The target was a bacterial 3'-5' exonuclease.

Target sequence: MTGIIKNEAEILQEFPADYTILDIETTGLSPYKCEIIELSAIKVRNDCIVDKFSSLVKPDRSINSFITGLTGITNDMVESAPDITAVLPEFMKFIENDCVLGHNVSFDIRFIAANLKKHFSGEFKNSRLDTMYLSKRYCTLPNHKLESLANHYNVNTKGHHRAMNDCMMTFEVYKNIKNDVINSANEVV

Starting binder, a 67-residue minibinder: MNEFDQLQGYVDARRKKNKETAALMQQAVDTVRTPEQAERLQDIFMEAYDKKLPNAEIIRRLREFMA

Predicted starting complex, target first:
Amino acid sequence: MTGIIKNEAEILQEFPADYTILDIETTGLSPYKCEIIELSAIKVRNDCIVDKFSSLVKPDRSINSFITGLTGITNDMVESAPDITAVLPEFMKFIENDCVLGHNVSFDIRFIAANLKKHFSGEFKNSRLDTMYLSKRYCTLPNHKLESLANHYNVNTKGHHRAMNDCMMTFEVYKNIKNDVINSANEVV
Amino acid sequence: MNEFDQLQGYVDARRKKNKETAALMQQAVDTVRTPEQAERLQDIFMEAYDKKLPNAEIIRRLREFMA
């Protein structure tokens, strides 16, 4: 942060007050071989949460026990859930044209984009902002994992690894980073 | 949840069973730079979990991955 100091207006442009946070849970890391099993989002206006979206997704292939252990999402839970072709249009309608925010959000966008292309010949066009990027740019921590940032800012981590809980953690982490950066800019002599 | 959270979950689970294998798994995770590398590494971790591979086989595959 030393050497270059942005004015408050430039910083506020980097930290929008209107956005949608998103997070997904998957059966693995490849958007081509693995499936989305949970989609969650939080709509934020003027830095306030105004709406939430959350849905499980029934996958074509069963969830292995390791992923269940990590996420808490069981095959029984998703048996009655709508499939990706039912959920994804409603999820995209919720997001609208918002800037999307997430922690390492490129991972989530790769899965969403792959499914939009595969099932709807669509594209993901929303702009993105990433709390991992913001952390690397503005925070001095040994690592930039969401849980580490949450612990640093005393944000509740209960239920970490479920999509809505991770959305809430991202919201609180983002607000803390934004406030720290704004406060540092206002303290420049 | 992102790719590093899933990969770290496998490392943490292995650490409860064999610290030496988990250390090599962590080393392999630390070498990941691309989504393709993350996917390949997860394939190794998932197969090791699903097929209950012995630690020696896991170590052999991890060394090949990092070579």
């Amino acid at each position: 942060m030393t050497g270059i100091i942005k004015n408050e207006a430039e910083i506020l442009q980097e930290f929008p007050a209107d956005y949608t946070i998103l997070d997904i849970e998957t059966t693995g890391l490849s958007p081509y071989k693995c499936e989305i099993i949970e989609l969650s989002a939080i709509k934020v206006r003027n830095d306030c949460i105004v709406d939430k979206f959350s849905s499980l997704v029934k996958p074509d292939r069963s969830i292995n026990s390791f992923i269940t252990g990590l996420t808490g999402i069981t095959n029984d839970m998703v048996e009655s859930a709508p499939d990706i072709t039912a959920v994804l249009p409603e999820f995209m309608k919720f997001i609208e044209n918002d800037c999307v925010l997430g922690h390492n959000v490129s991972f989530d966008i790769r899965f969403i984009a792959a499914n939009l292309k595969k099932h709807f010949s669509g594209e993901f066009k929303n702009s993105r902002l990433d709390t991992m990027y913001l952390s690397k740019r503005y925070c001095t921590l040994p690592n930039h994992k969401l849980e580490s940032l949450a612990n640093h800012y005393n944000v509740n981590t209960k239920g970490h690894h479920r999509a809505m809980n991770d959305c809430m953690m991202t919201f609180e982490v983002y607000k803390n980073i934004k406030n720290d950066v704004i406060n540092s800019a206002n303290e420049v002599v | 949840m992102n790719e590093f959270d899933q990969l770290q979950g496998y490392v943490d689970a292995r650490r409860k069973k064999n610290k030496e294998t988990a250390a090599l798994m962590q080393q392999a995770v630390d070498t990941v730079r691309t989504p393709e590398q993350a996917e390949r590494l997860q394939d190794i971790f998932m197969e090791a979990y699903d097929k209950k591979l012995p630690n020696a086989e896991i170590i052999r595959r991890l060394r090949e991955f990092m070579a």

All structures here were modelled, and all effects on binding were predicted from those models rather than measured.

## Step 1: Y10F

Y10F, in the binder's first helix, was predicted to be favorable for binding and became the current lead. Both rings packed against target F66, so this nonpolar contact apparently had no use for the tyrosine hydroxyl. Along the binder's third helix, M46 gained packing against target I67, and D50 a hydrogen bond to target N64.

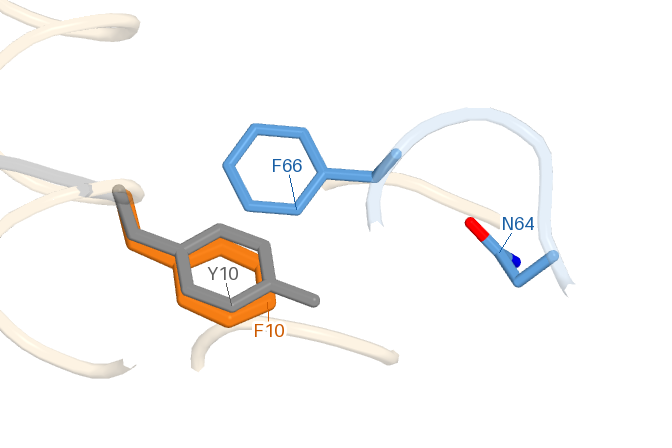
Y10F beside target N64 and F66, with the old side chain in gray, the new one in orange and target residues in blue. Dashes in these pictures mark polar contacts in a single prediction; the text follows the consensus of the predictions, so the two can differ.

## Step 2: Q42F

Predicted binding by the Q42F variant surpassed that of the current lead, and the mutation was kept. In the third helix, Q42 had lain against target G28 and L29, hydrogen-bonding to the L29 backbone. Phenylalanine gave up that bond but kept the packing, while binder M46 reached target F66. A flat, nonpolar ring probably covered this glycine-leucine loop better than a flexible amide.

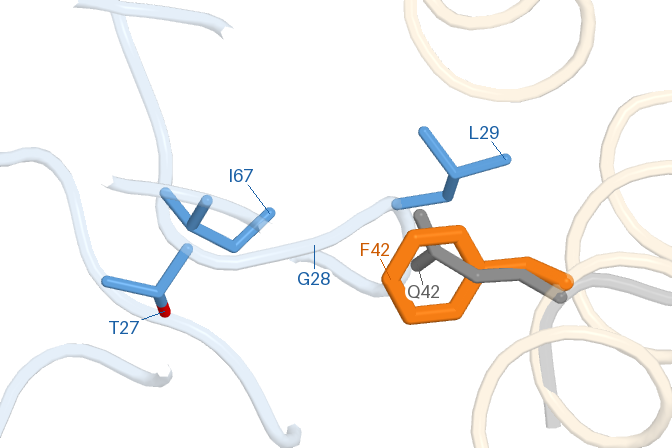
Q42F with target T27, G28, L29 and I67.

## Step 3: M1L and F4W

The variant with M1L and F4W underperformed the current lead in predicted binding and was set aside. The backbone of M1, at the binder's N-terminus, had hydrogen-bonded to target D23, I24 and E25; leucine lost the D23 bond. In the first helix, F4 had only grazed target N104, whereas tryptophan packed against target K145. Binder M46 also left target I67. The cost could not be assigned to either mutation alone.

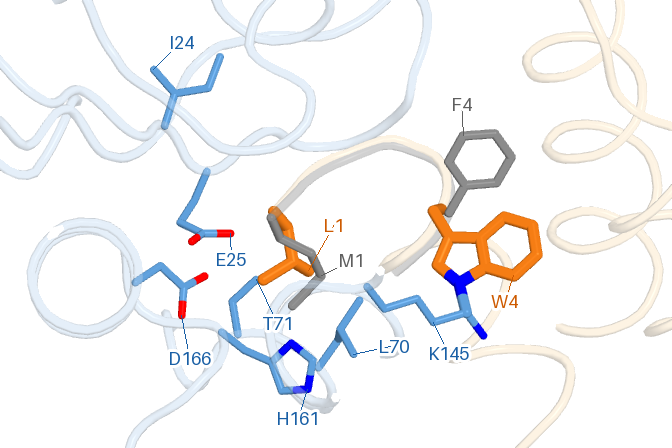
M1L and F4W with target I24, E25, L70, K145 and H161.

## Step 4: E3I

E3I was predicted to make the design a far poorer binder than the current lead, and it was rejected. In the first helix, E3 had packed against target L29 and F107, with a hydrogen bond to N104 and a salt bridge to R110. Isoleucine kept only the packing, and binder E39 took over the salt bridge. Binder N2 lost target N104 and F107, and M46 lost target F66. A branched, nonpolar group beside polar target residues may have unsettled the start of the helix.

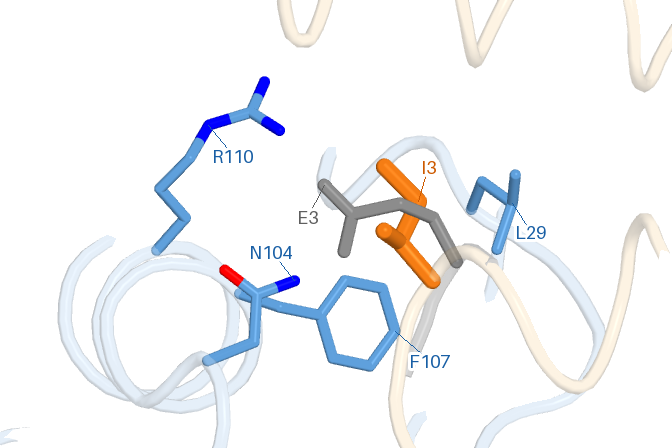
E3I with target L29, N104, F107 and R110.

## Step 5: Q6Y and P35W

Carrying Q6Y and P35W, the binder was improved in predicted binding and became the current lead. In the first helix, Q6 had hydrogen-bonded to target T26 and packed against G28, L29 and L70. Tyrosine bonded to both the side chain and backbone of T26 and packed against T26, L29, I67, L70 and F107, matching a polar tip and a nonpolar ring to a mixed site.

In the third helix, P35 had touched only target R110, while tryptophan spread across S106, F107 and R110. The salt bridge to R110 passed from binder E3 to E39, and binder M46 lost target F66. Both new rings plausibly helped, but their shares were not separated.

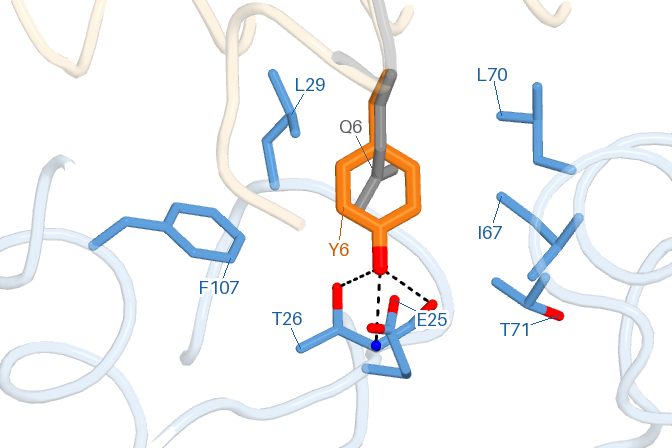
Q6Y with target T26, L29, I67, L70 and F107.

## Step 6: E3L and E39T

With E3L and E39T, predicted binding went down relative to the current lead, and neither was kept. Leucine at position 3 retained target L29 but lost F107 and the N104 hydrogen bond. In the third helix, E39 had packed against target L29 and S30 and paired with R110; the short, uncharged threonine only brushed S30 and K33. Either set of losses could have contributed.

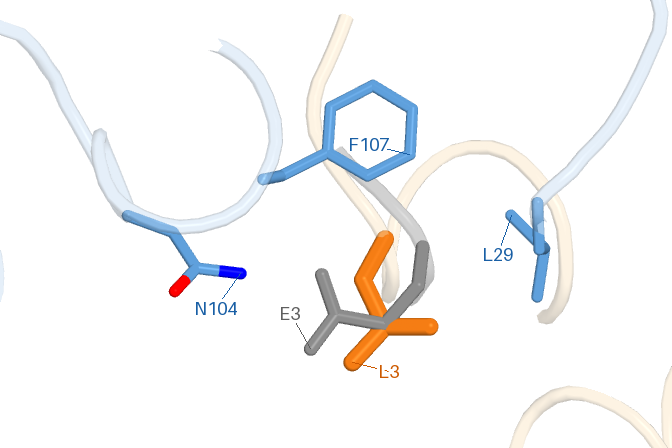
E3L with target L29, N104 and F107.

## Step 7: F10M

F10M was predicted to be unfavorable for binding, so F10 stayed. Methionine still packed against target F66, but binder Y6 lost its packing on target T26, and binder M46 its packing on target I67. A flexible chain probably made a less effective partner for F66 than a rigid aromatic ring.

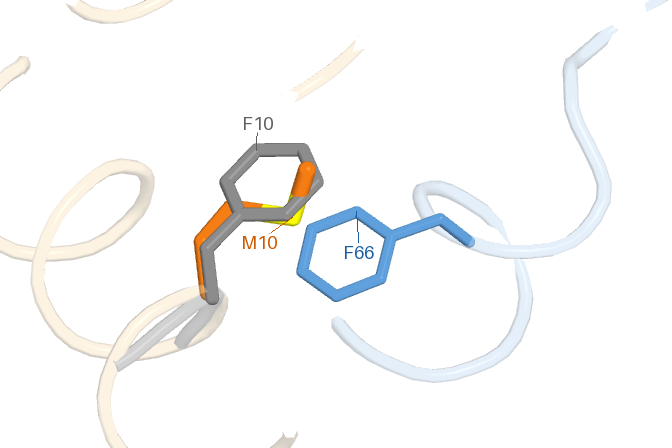
F10M with target F66.

## Step 8: L7F and G9L

Predicted binding by the variant with L7F and G9L trailed far behind that of the current lead, and both were dropped. In the first helix, phenylalanine met target L29 as L7 had, and leucine packed against target F66 and L70, which G9 had scarcely reached. However, binder M1 lost its hydrogen bond to target E25, and binder E3 and Y6 lost packing on target F107 and T26, respectively. Added bulk at either position may have shifted the helix.

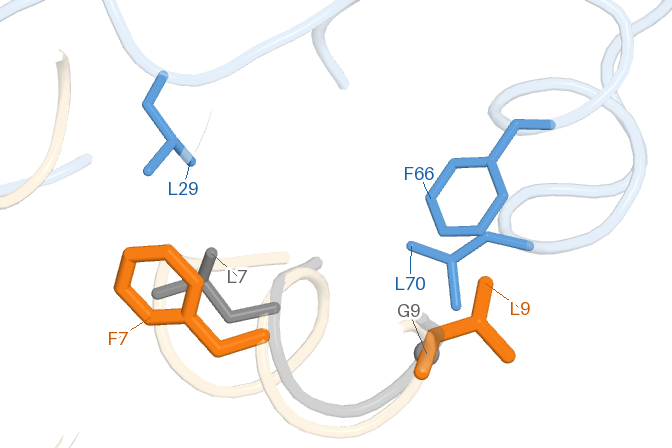
G9L and L7F with target L29, F66 and L70.

## Step 9: F4I and F42M

The variant with F4I and F42M was predicted to underperform the current lead and was not retained. Isoleucine made no lasting target contact at position 4, already a marginal site. Methionine at position 42 kept target L29 but no longer covered G28. Binder Y6 gained a hydrogen bond to target E25 but lost packing on T26, and binder M46 left target I67. Loss of the ring at 42 was a plausible cause, though it was not isolated.

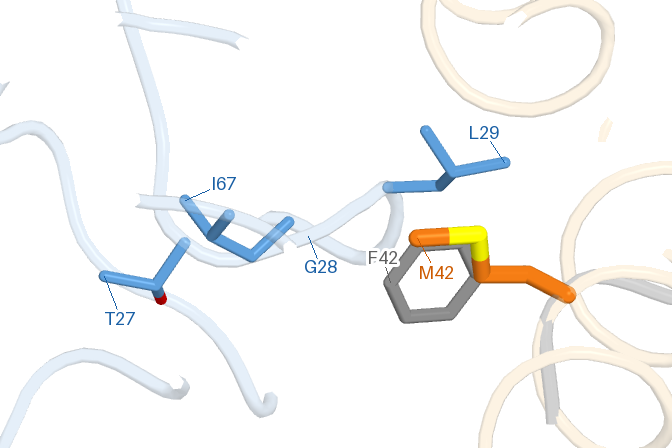
F42M with target T27, G28, L29 and I67.

## Step 10: M1L and L7R

Together, M1L and L7R made the design a much poorer predicted binder than the current lead, and they were discarded. The backbone at position 1 traded its hydrogen bond with target I24 for one with D166, and packing on E25 disappeared. Arginine at position 7 still met target L29, but brought a charge to a nonpolar contact. Binder N2 lost target N104 and F107. Both the altered terminus and the charge may have been costly.

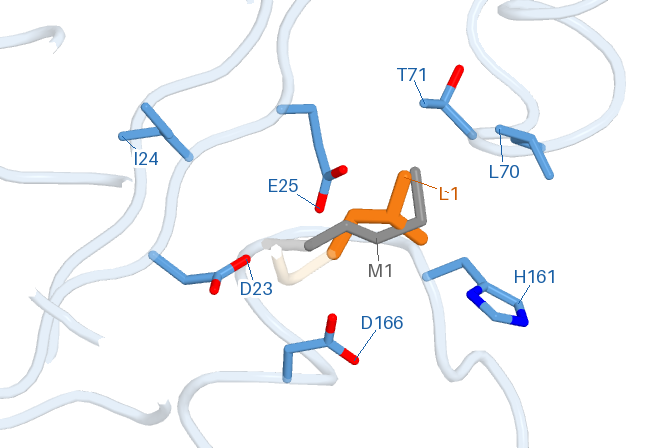
M1L with target D23, I24, E25, H161 and D166.

## Step 11: E3G

Carrying E3G, the binder was essentially unchanged in predicted binding, and the current lead stood. Glycine lost the hydrogen bond to target N104 and hardly touched L29 or F107. Meanwhile, binder M1 gained a backbone hydrogen bond to target D166, and binder W35 gained packing on target N104 and a hydrogen bond to S106. These adjustments may have compensated. Since glutamate was dispensable here, the penalty for isoleucine more likely reflected a poor fit than lost bonds alone.

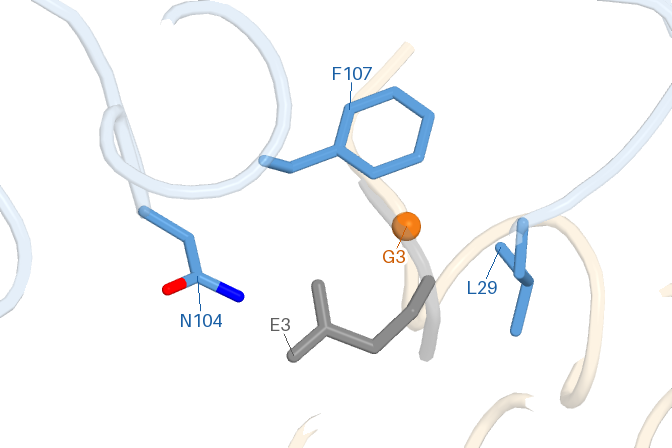
E3G with target L29, N104 and F107.

## Step 12: Q8E

With Q8E, predicted binding stayed about level with the current lead, and the mutation was not adopted. In the first helix, Q8 had only skimmed target K145, whereas glutamate formed a salt bridge with it. At the edge of an interface, such a pair may gain little over the same charges surrounded by water.

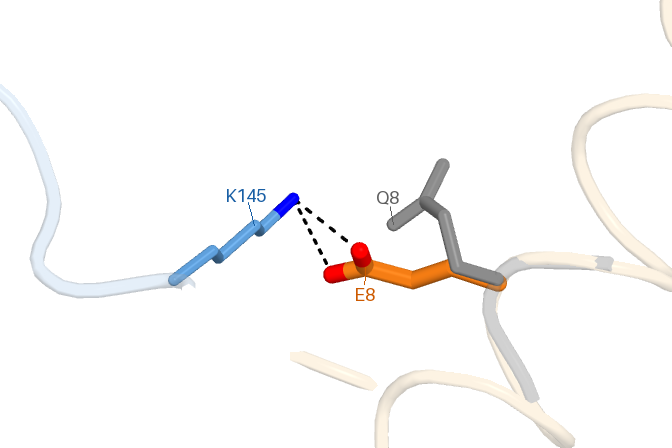
Q8E with target K145.

## Step 13: Y6F

Y6F was unfavorable for predicted binding, and Y6 remained. Without the hydroxyl, the hydrogen bonds to target T26 vanished. The ring still packed against target L29, I67 and L70 and now touched G28, but it left T26 and F107; binder M1 also lost its bond to target D23. Unlike the hydroxyl removed at position 10, this one had a partner and probably held the ring in place.

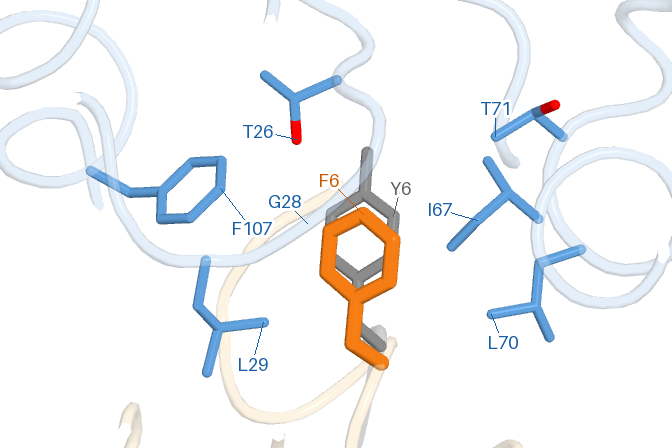
Y6F with target T26, G28, L29, I67, L70 and F107.

## Step 14: F42Y

Predicted binding by the F42Y variant fell short of that of the current lead, which kept F42. Tyrosine preserved the packing on target G28 and L29 and added a hydrogen bond to the T27 backbone, but binder M46 lost target I67. The new bond may not have repaid the cost of taking the hydroxyl out of water. As with the original glutamine, bonding to this loop did not match a plain nonpolar ring.

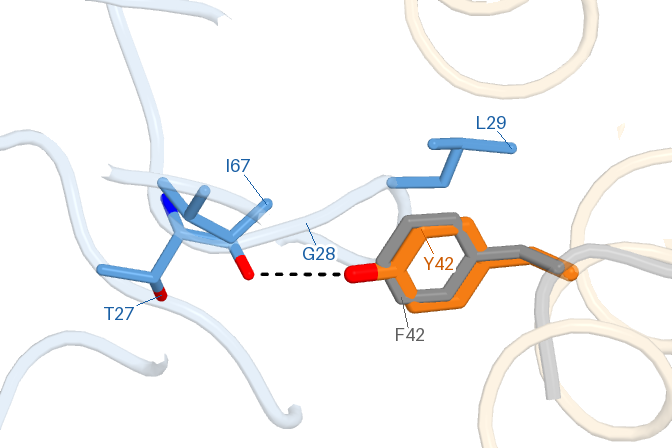
F42Y with target T27, G28, L29 and I67.

## Step 15: M1F and F4S

The variant with M1F and F4S underperformed the current lead in the predictions and was dropped. Phenylalanine at position 1 kept only the backbone hydrogen bond to target D23, losing the bonds to I24 and E25 and the packing on E25, L70 and H161. Serine at position 4 barely reached target K145, and binder N2 left target N104. The rigid ring may have fitted poorly where methionine could bend, although F4S could also have contributed.

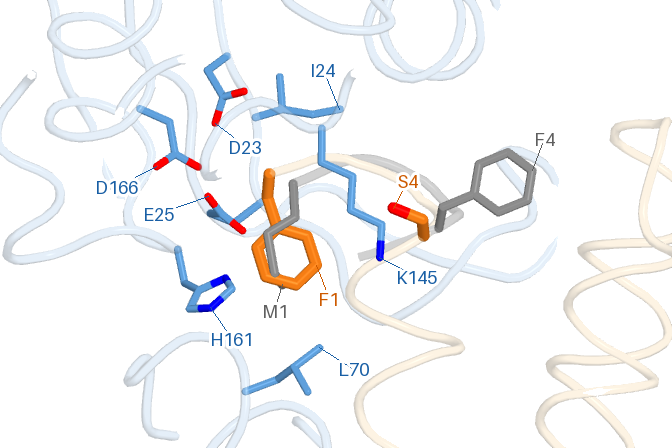
M1F and F4S with target D23, I24, E25, L70, K145 and H161.

## Step 16: N2Y

Relative to the current lead, N2Y gave a poorer predicted binder and was rejected. In the N-terminal loop, N2 had packed against target N104 and F107. Tyrosine kept N104 but exchanged F107 for M132, and binder M1 lost its hydrogen bond to target E25. The larger side chain may have pulled the terminus out of position.

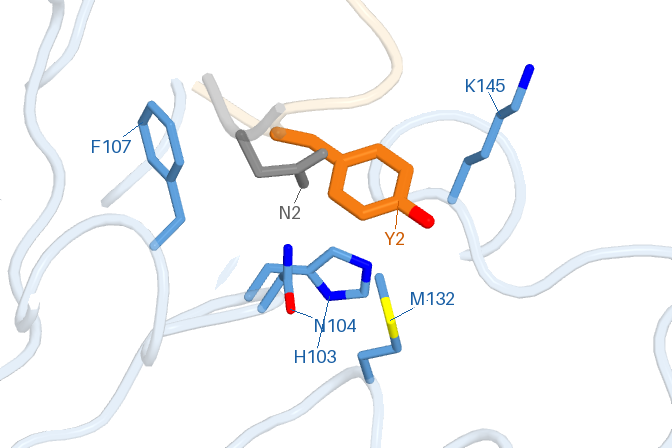
N2Y with target H103, N104, F107 and M132.

## Step 17: F10L

Carrying F10L, the binder was impaired in predicted binding, so the current lead was retained. Leucine still packed against target F66, now joined by binder M46. However, binder Y49 lost its hydrogen bond to target S65, and binder M1 lost its bond to target E25 while gaining contact with T71. As with methionine, nonpolar character alone seemed an incomplete substitute for the ring.

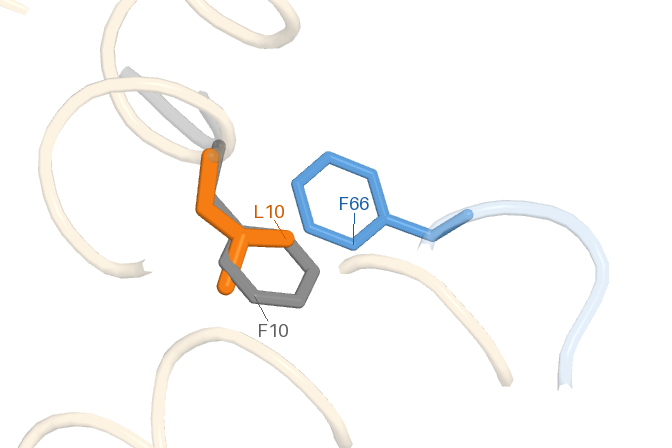
F10L with target F66.

## Step 18: E3K

E3K brought predicted binding down against the current lead and was not kept. Lysine made only glancing contact with target L29 and N104, losing the hydrogen bond and the packing on F107. Glycine had shed these contacts without penalty, so the added positive charge, in the vicinity of target R110, was a likelier explanation.

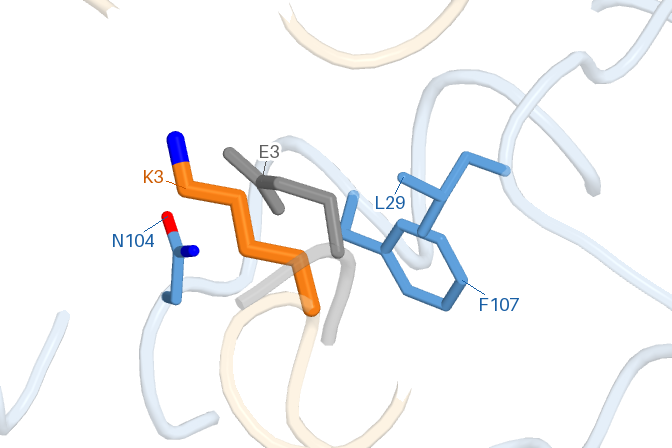
E3K with target L29, N104 and F107.

## The final design

The best design overall came from step 5 and carried Q6Y, Y10F, P35W and Q42F. It was predicted to bind far better than the starting binder, with a confidently modelled interface.

Final sequence: MNEFDYLQGFVDARRKKNKETAALMQQAVDTVRTWEQAERLFDIFMEAYDKKLPNAEIIRRLREFMA

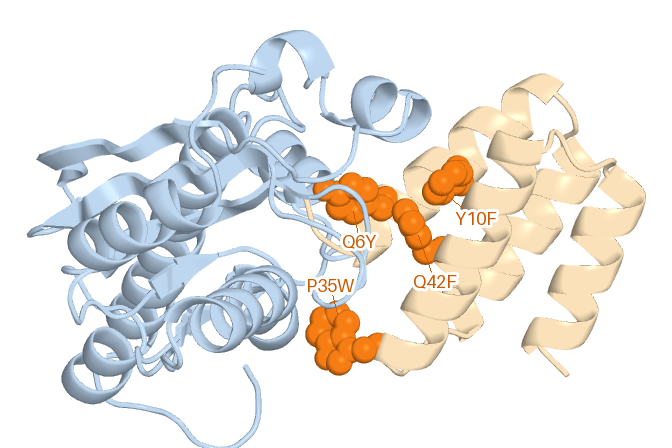
The final complex, with the target in pale blue, the binder in pale orange and the side chains that differ from the start as orange spheres.

## What the target wants from a binder

The predictions favored aromatic side chains matched to their sites. Binder position 6 called for tyrosine, with its hydroxyl on target T26 and its ring among L29, I67, L70 and F107. Phenylalanine was preferred at position 10, against target F66, and at 42, over target G28 and L29. Tryptophan at 35 covered target S106, F107 and R110, although it was tested only together with Q6Y.

The models also favored keeping M1, whose backbone bonded to target D23, I24 and E25, along with a compact N2, leucine at 7 and glycine at 9. Of these, only N2 was varied alone. In the third helix, binder E39 and D43 paired with target R110 and K33, M46 packed against target N64 and I67, and Y49 and D50 hydrogen-bonded to target S65 and N64.

Binder position 3 accepted glutamate or glycine, but the predictions argued against isoleucine or lysine there. They also disfavored a hydroxyl on the rings at 10 and 42, a nonaromatic residue at 10, tyrosine at 2, and added bulk at 7 and 9 together. An extra hydrogen bond or salt bridge did not by itself improve predicted binding, and apparently gentle changes often came with lost contacts elsewhere in the binder.